Mutating a nanobody against a DUF1292 domain-containing protein

The target was a DUF1292 domain-containing protein from Eubacteriales: MDGGIVMEHNPLMSFNDGLEITYSDLKHNNGEDYIILYFEKPNGKESGFNSAKLKYPGNTFSEVNGFNESEMEELMKHAAKTAPLALEFSKEDSVAEV

The starting binder was a nanobody: QVQLVESGGGSVQAGGSLRLSCAASGYIPSGAVLAWFRQAPGKGDERVAVILTDEDAGNYADSVKGRFTISQDNAKNTVYLQMNSLKPEDTALYYCASFNFDWGIGLFSNWGQGTQVTVSS

Structure prediction before any mutation:
């Protein structure tokens, strides 16, 4: 058993405050190309993390766990700067696999 | 219009350190994304490190994580790559580029000419 069910949390950006942003492989739905950004940050508890997902383009947060409203505003600011980069990385990764 | 120029390359023995500079000649917006790439002889490009300027944020290739550190000058016109514990496999042409997001299109551009790093065993 090799545990190969984790498809992709591709590294994108690590912040000094412990926030980690990763991105999914490129996805296609109804002619739309998109990715999911994953946000994770230690919450000060043993093995505990705050987490959220963001669909880009479209900027829809989902599966929010532990982040408060002010923190979510900060995540959106980070996403605005890094999500276009993640989309480009996912497109490059997709072509390289062909 | 920005032009990027790399410097600081050279020859070192394995285990040594070098600090590369990527100096911009033009305007770099706050929150820009810059990256270091390298190309070893006969190999494709490898994205080595990425920085989001004016944030304490970056990312590294697995092959250099823990050994290389990307940073910027407070003046914001220069990005650095501190390379410690260098290995022969780090021998490559190192160059930088900026990520531009114009008209809904994002891609790396403004490629520098590069600075050679050679690590002897």
């Amino acid at each position: 058993m090799d545990g190969g069910i984790v498809m992709e949390h591709n590294p994108l950006m690590s912040f000094n405050d412990g926030l980690e942003i990763t991105y999914s492989d490129l996805k296609h739905n109804n002619g739309e190309d998109y990715i999911i950004l994953y946000f994770e940050k230690p919450n000060g508890k043993e093995s505990g993390f705050n987490s959220a997902k963001l669909k880009y383009p479209g900027n829809t947060f989902s599966e929010v766990n532990g982040f408060n409203e002010s923190e979510m505003e900060e995540l959106m600011k980070h996403a605005a700067k890094t999500a276009p980069l993640a989309l480009e990385f996912s497109k490059e990764d997709s072509v390289a696999e062909v | 219009q920005v032009q990027l120029v790399e410097s600081g390359g050279g020859s070192v023995q394995a285990g040594g350190s070098l600090r590369l500079s990527c100096a911009a000649s033009g305007y770099i917006p706050s929150g820009a994304v810059l990256a270091w790439f390298r190309q070893a002889p006969g190999k494709g490009d490898e994205r080595v490190a990425v920085i989001l300027t004016d944030e304490d944020a970056g990312n590294y290739a697995d092959s250099v994580k823990g050994r290389f550190t990307i940073s910027q000058d407070n003046a914001k016109n220069t990005v650095y790559l501190q390379m410690n514990s260098l290995k022969p496999e780090d021998t490559a042409l190192y160059y930088c580029a900026s990520f531009n997001f114009d008209w809904g299109i994002g891609l790396f551009s403004n490629w520098g000419q590069g600075t050679q790093v050679t690590v002897s065993s």

Residues are numbered sequentially along each chain, not by an antibody scheme. All structures and binding outcomes here came from computation, and none was measured.

The site combined a target strand, Pro11 to Phe15, the adjoining loop residue Asn16, and a helical surface bearing Lys81, Pro84, Leu85 and Phe89. The binder's CDR2 lay along the strand, while CDR3 and framework Arg47 met the helical surface. Each variant was built on the running best and compared with it.

Asp56Asn left predicted binding about the same, and the starting design remained the running best. Either residue at this CDR2 position rested against target Asn16 and shared a backbone hydrogen bond with it. Such a bond needs no particular side chain, which may explain why the charge was dispensable.

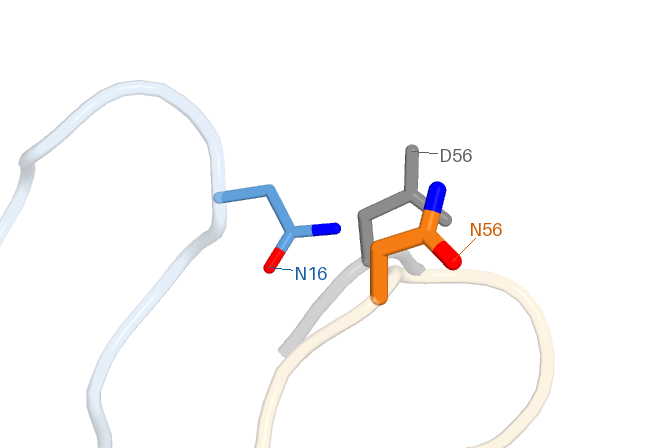
Asp56Asn beside target Asn16, with the old side chain gray, the new one orange and target residues blue. Here and below, any dashes link polar atoms that lie close in one sampled model; the description keeps to bonds found in a majority of the models.

With Val50Met + Phe101Thr, predicted binding was stronger, and this became the running best. In CDR2, Val50 had only grazed the target, whereas the longer, flexible methionine packed against its hydrophobic Leu12, Met13 and Phe89. In CDR3, Thr101 kept the phenylalanine's contact with target Pro84 and added Lys81. Binder Trp103 also gained contacts with target Tyr56 and Asn59. Better hydrophobic filling was a plausible cause, but neither mutation was tested alone.

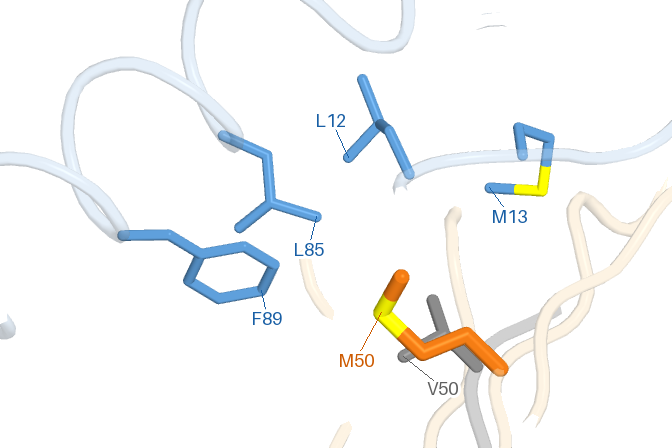
Val50Met with target Leu12, Met13, Leu85 and Phe89.

Ala57Leu was predicted to bind far more weakly and was discarded. This CDR2 alanine had sat against target Phe15. Leucine touched both Phe15 and Asn16, but the hydrogen bonds from binder Asp56 to target Asn16 and from binder Gly58 to target Ser14 disappeared. The extra bulk probably pushed the loop off the strand.

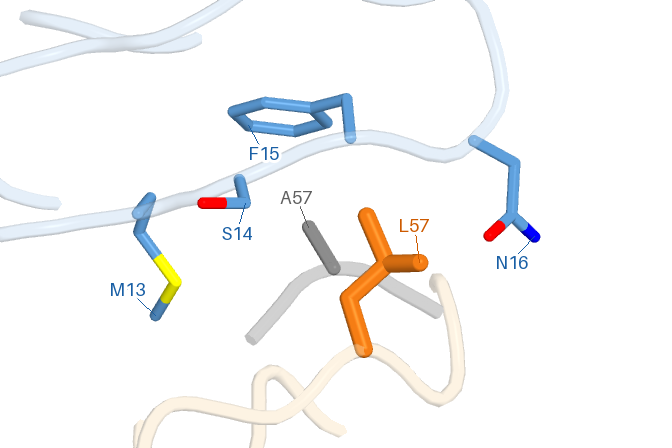
Ala57Leu with target Met13, Ser14, Phe15 and Asn16.

Computed binding went down sharply with Phe99Arg + Thr101Ser + Gly104Lys, all in CDR3, and none was kept. Phe99 had packed against target Leu85 and Thr101 against Lys81 and Pro84, while Gly104 lay at the fringe. No reliable pose emerged. New positive charges near a largely nonpolar patch may have been costly, but the individual effects could not be separated.

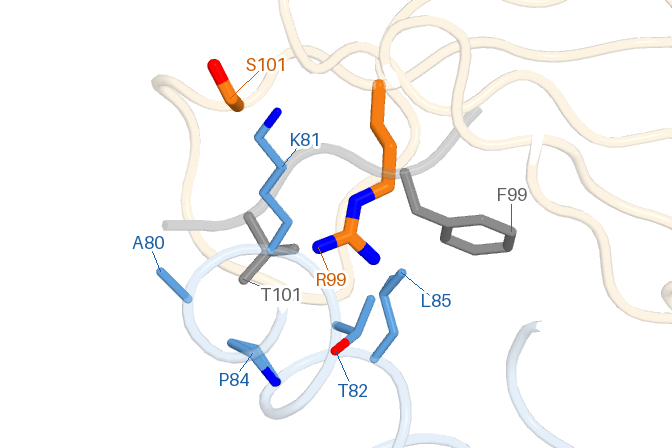
Phe99Arg and Thr101Ser with target Ala80, Lys81, Thr82, Pro84 and Leu85.

The predicted effect of Glu55Ala + Trp103Ala was neutral, so the running best stood. In CDR2, Ala55 still touched target Phe15 but no longer His78. In CDR3, Trp103 had covered target Tyr56, Asn59, Met76, Ala79, Ala80 and Ala83, with a backbone hydrogen bond to Ala80, whereas alanine made no lasting contact. New contacts may have compensated: binder Met50 reached target Leu85, binder Phe99 reached Pro84, and binder Asn59 bonded to the backbone of Leu12.

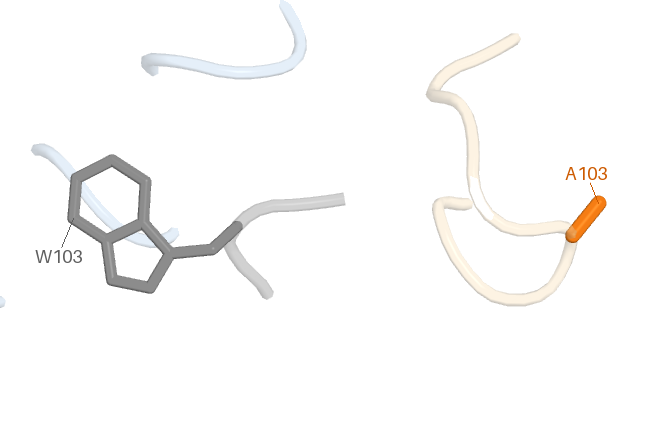
Trp103Ala, with the old binder laid onto the new pose and no target residue near enough to draw.

Leu52Phe + Leu107Tyr was predicted to destabilize the complex greatly and was dropped. Leu52 in CDR2 had nestled among target Met13, Phe15 and Lys81, while Leu107 in CDR3 had no consistent partner. The variant could not be placed with confidence. Crowding at position 52 was one possibility, though this pair could not establish it.

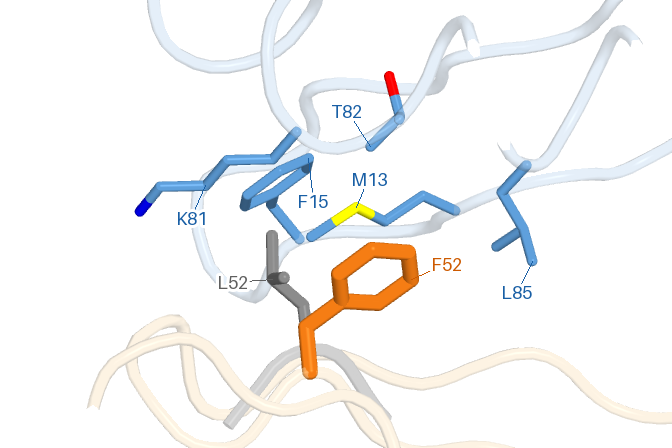
Leu52Phe with target Met13, Phe15, Lys81, Thr82 and Leu85.

Trp103Ser made little difference to computed binding and was not adopted. The small, polar serine gave up the tryptophan's whole patch, and the same contacts appeared at binder Met50, Asn59 and Phe99 as in the alanine variant. A broad contact surface was apparently not an essential one.

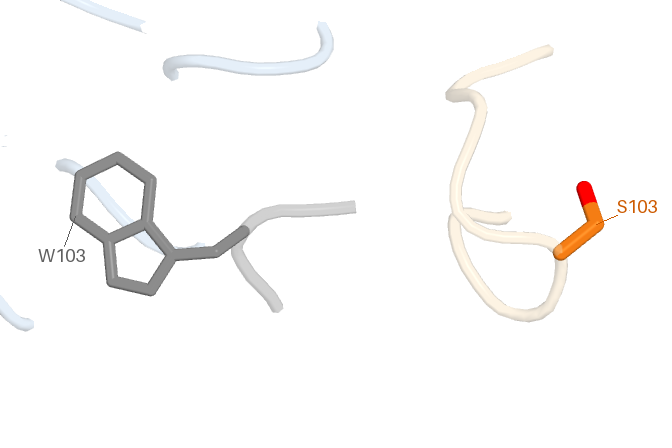
Trp103Ser, with the old binder overlaid on the new pose and no target residue within drawing range.

For Ala57Ile, predicted binding was much weaker, and alanine stayed. Isoleucine still touched target Phe15, but the neighboring hydrogen bonds to target Ser14 and Asn16 were lost, as with leucine. Two differently branched side chains doing the same damage suggested that size was the problem.

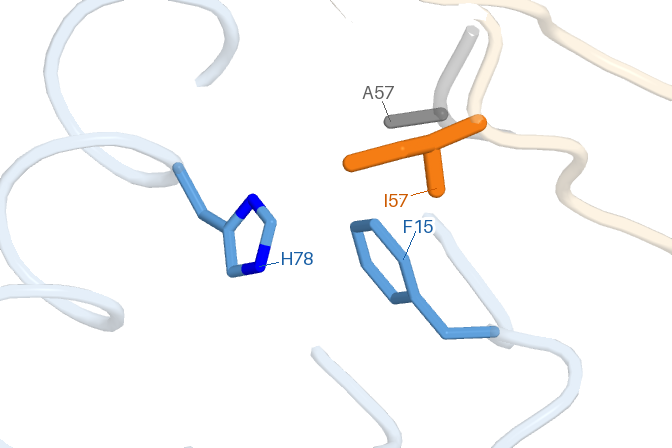
Ala57Ile with target Phe15 and His78, the old binder laid onto the new pose.

Trp103Lys was predicted to bind about as tightly as the running best, which was retained. Lysine found no stable partner on the tryptophan's patch, and the same contacts formed elsewhere. Position 103 thus tolerated even a charge, presumably because the replacement could remain in solvent.

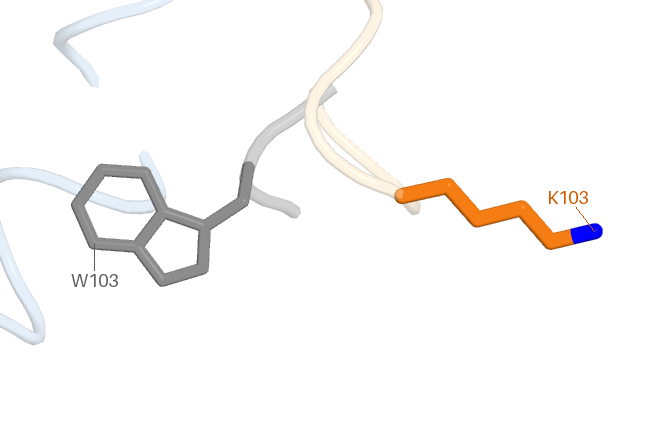
Trp103Lys, with the old binder superposed on the new pose and no target residue close enough to show.

Met50His + Leu52Gln + Phe99Met had a large negative predicted effect and was set aside. The original residues had together covered target Leu12, Met13, Phe15, Lys81, Leu85 and Phe89, and the variant had no dependable pose. Polar histidine and glutamine would be expected to suit this mostly oily surface poorly, although no single mutation could be blamed.

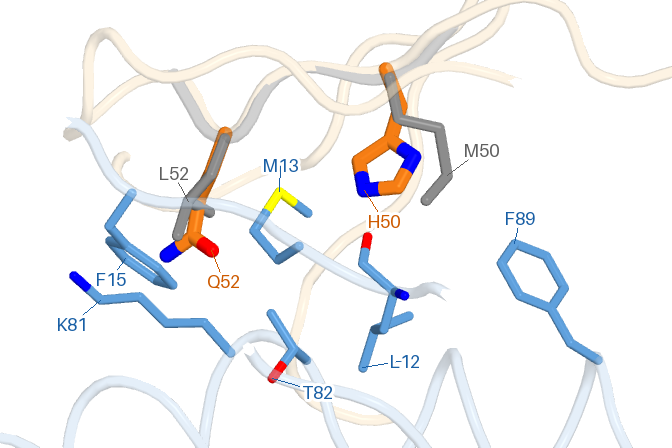
Met50His and Leu52Gln with target Leu12, Met13, Phe15, Lys81, Thr82 and Phe89, the variant laid onto the earlier design's pose.

Computed binding held roughly level with Asp56Asn + Trp103Ala, and the running best was unchanged. Asn56 hydrogen-bonded to target Asn16 through the backbone, while Ala103 again left the tryptophan's patch uncovered. Both had been tolerated before, and combining them revealed no benefit.

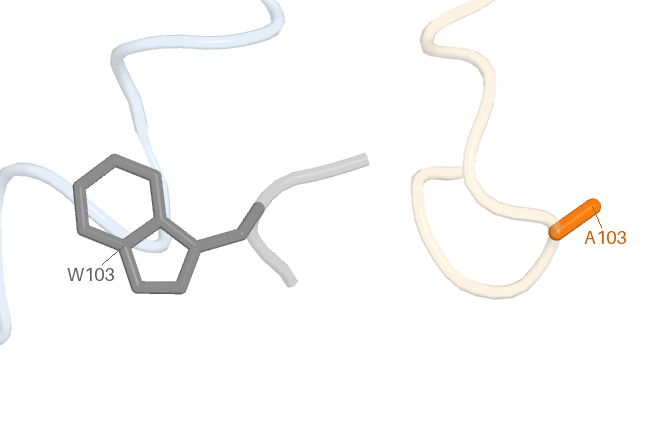
Trp103Ala, with the old binder placed on the new pose and no target residue near enough to appear.

Asn59Tyr was predicted to stabilize the complex and became the running best. Both residues at this CDR2 position packed against target Pro11 and Leu12, but an aromatic ring offers a broader nonpolar face, which likely suited them better. Elsewhere, binder Phe37 reached target Phe89 and binder Thr101 hydrogen-bonded to the backbone of target Ala80 and Lys81, while Trp103 lost its bond to Ala80.

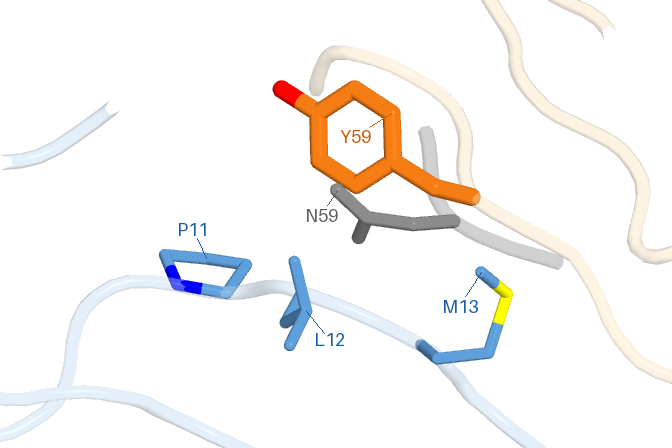
Asn59Tyr with target Pro11, Leu12 and Met13.

Phe99Tyr produced no clear change in predicted binding and was not carried forward. The ring stayed on target Leu85 and also reached Lys81, which gained hydrogen bonds with binder Gly31 and Asn100. However, binder Leu52 lost Lys81, and binder Phe37 and Met50 also shed contacts. Gains and losses seemed to cancel.

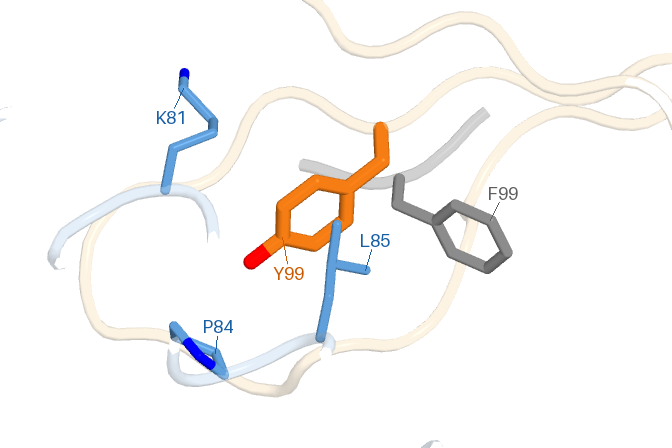
Phe99Tyr with target Lys81, Pro84 and Leu85.

With Glu55Asp + Asp56Tyr, computed binding went down, and neither was kept. Asp55 preserved the salt bridge to target Lys81 and the packing on Phe15 and His78, and it was no longer close to the like-charged Glu74. Tyr56 retained only the backbone bond to target Asn16, losing the aspartate's packing and additional hydrogen bond. That loss, or loosening around binder Phe37, Met50 and Thr101, might have contributed, but the cause was not isolated.

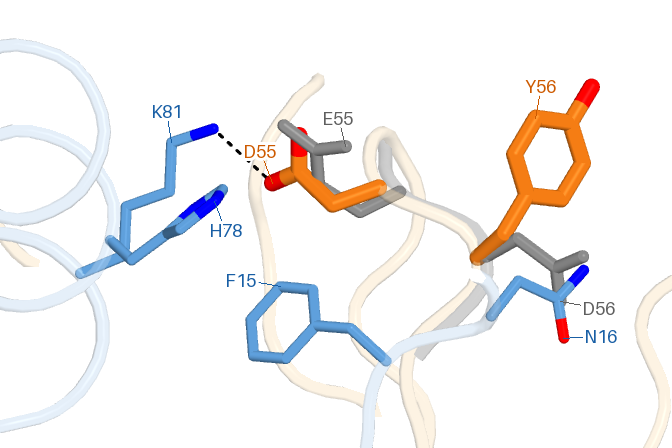
Glu55Asp and Asp56Tyr with target Phe15, Asn16, His78 and Lys81.

Asp56Asn + Gly58Thr + Ile105Met had a positive predicted effect, giving a new running best. Asn56 now only brushed target Asn16, Thr58 kept the glycine's backbone bond to target Ser14, and neither residue at CDR3 position 105 held a steady contact. Binder Met50 traded target Leu12 for Met13. These contacts did not explain the gain. Threonine favors strand conformations and may have steadied CDR2, but it was never tested alone.

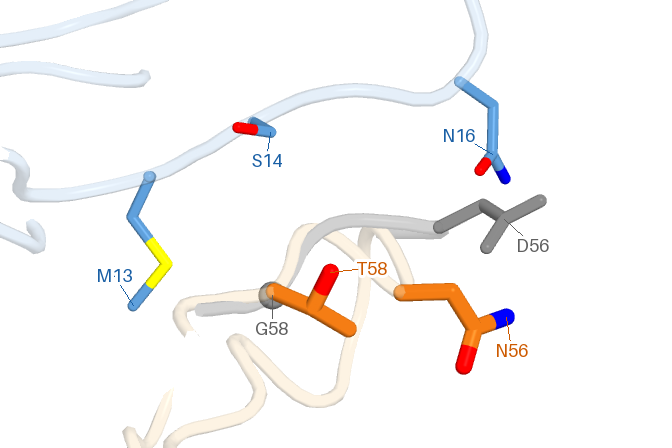
Gly58Thr and Asp56Asn with target Met13, Ser14 and Asn16.

Leu52Phe by itself was predicted to bind much more weakly, so leucine stayed. The ring kept target Met13 and reached Thr82 but lost Phe15 and Lys81, and binder Val33 and Asp54 lost packing too. The space between strand and helix appeared to fit leucine but not a larger, rigid ring, consistent with the earlier variant containing this mutation.

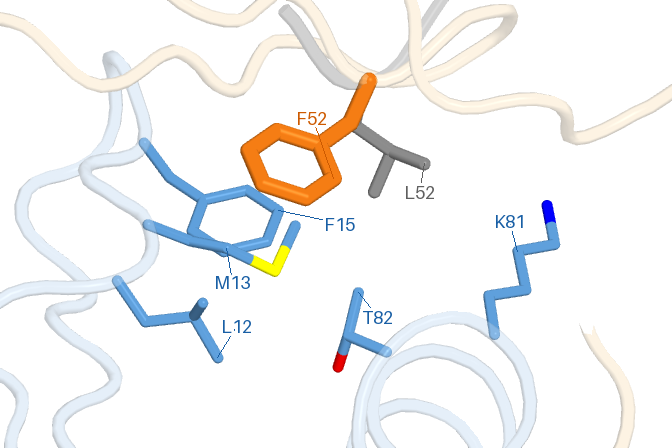
Leu52Phe with target Leu12, Met13, Phe15, Lys81 and Thr82.

Tyr59Phe left computed binding essentially unchanged, and tyrosine was retained. Phenylalanine packed against the same target residues, Pro11 and Leu12, suggesting that the ring rather than the hydroxyl supplied the advantage over asparagine.

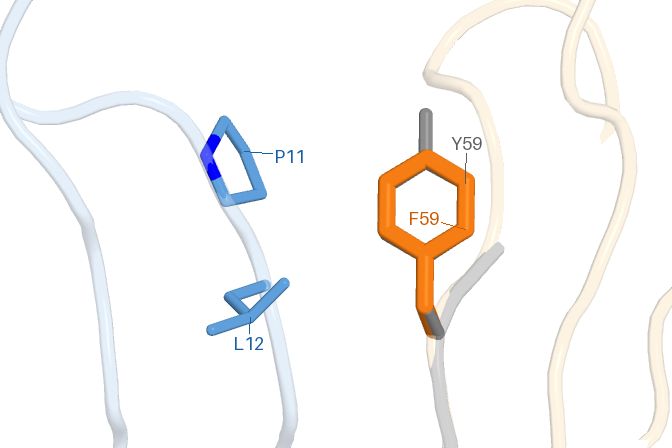
Tyr59Phe with target Pro11 and Leu12.

The overall best design carried Val50Met + Asp56Asn + Gly58Thr + Asn59Tyr + Phe101Thr + Ile105Met. It had a confidently modelled interface and was predicted to bind far more tightly than the starting nanobody.

Its sequence was: QVQLVESGGGSVQAGGSLRLSCAASGYIPSGAVLAWFRQAPGKGDERVAMILTDENATYYADSVKGRFTISQDNAKNTVYLQMNSLKPEDTALYYCASFNTDWGMGLFSNWGQGTQVTVSS

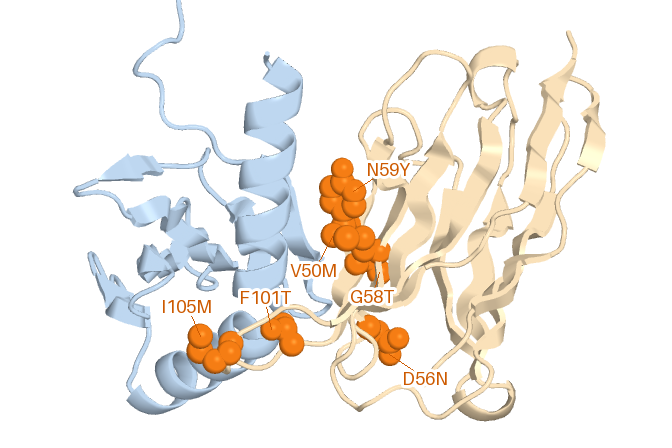
The whole final complex, with the target pale blue, the binder pale orange and side chains differing from the start as orange spheres.

Taken together, the predictions favored a CDR2 held close to the target strand, with a backbone bond from binder position 58 to target Ser14, a small alanine at 57 against Phe15, and an aromatic ring at 59 over Pro11 and Leu12. Between strand and helix they favored leucine at 52, with methionine at 50 reaching target Met13 and Phe89. On the helical surface, either phenylalanine or tyrosine at 99 suited target Leu85, and Thr101, introduced together with Met50, met Lys81 and Pro84. Salt bridges from binder Asp54 and Glu55 to target Lys81, and from binder Arg47 to target Asp93, were present but not shown to be necessary. Position 103 accepted very different side chains.

The clearest things to avoid, according to the predictions, were bulk at 57 and phenylalanine at 52. Polar residues at 50 and 52, positive charges at 99 and 104, and tyrosine at 56 were also suspect, though each was seen only alongside other mutations.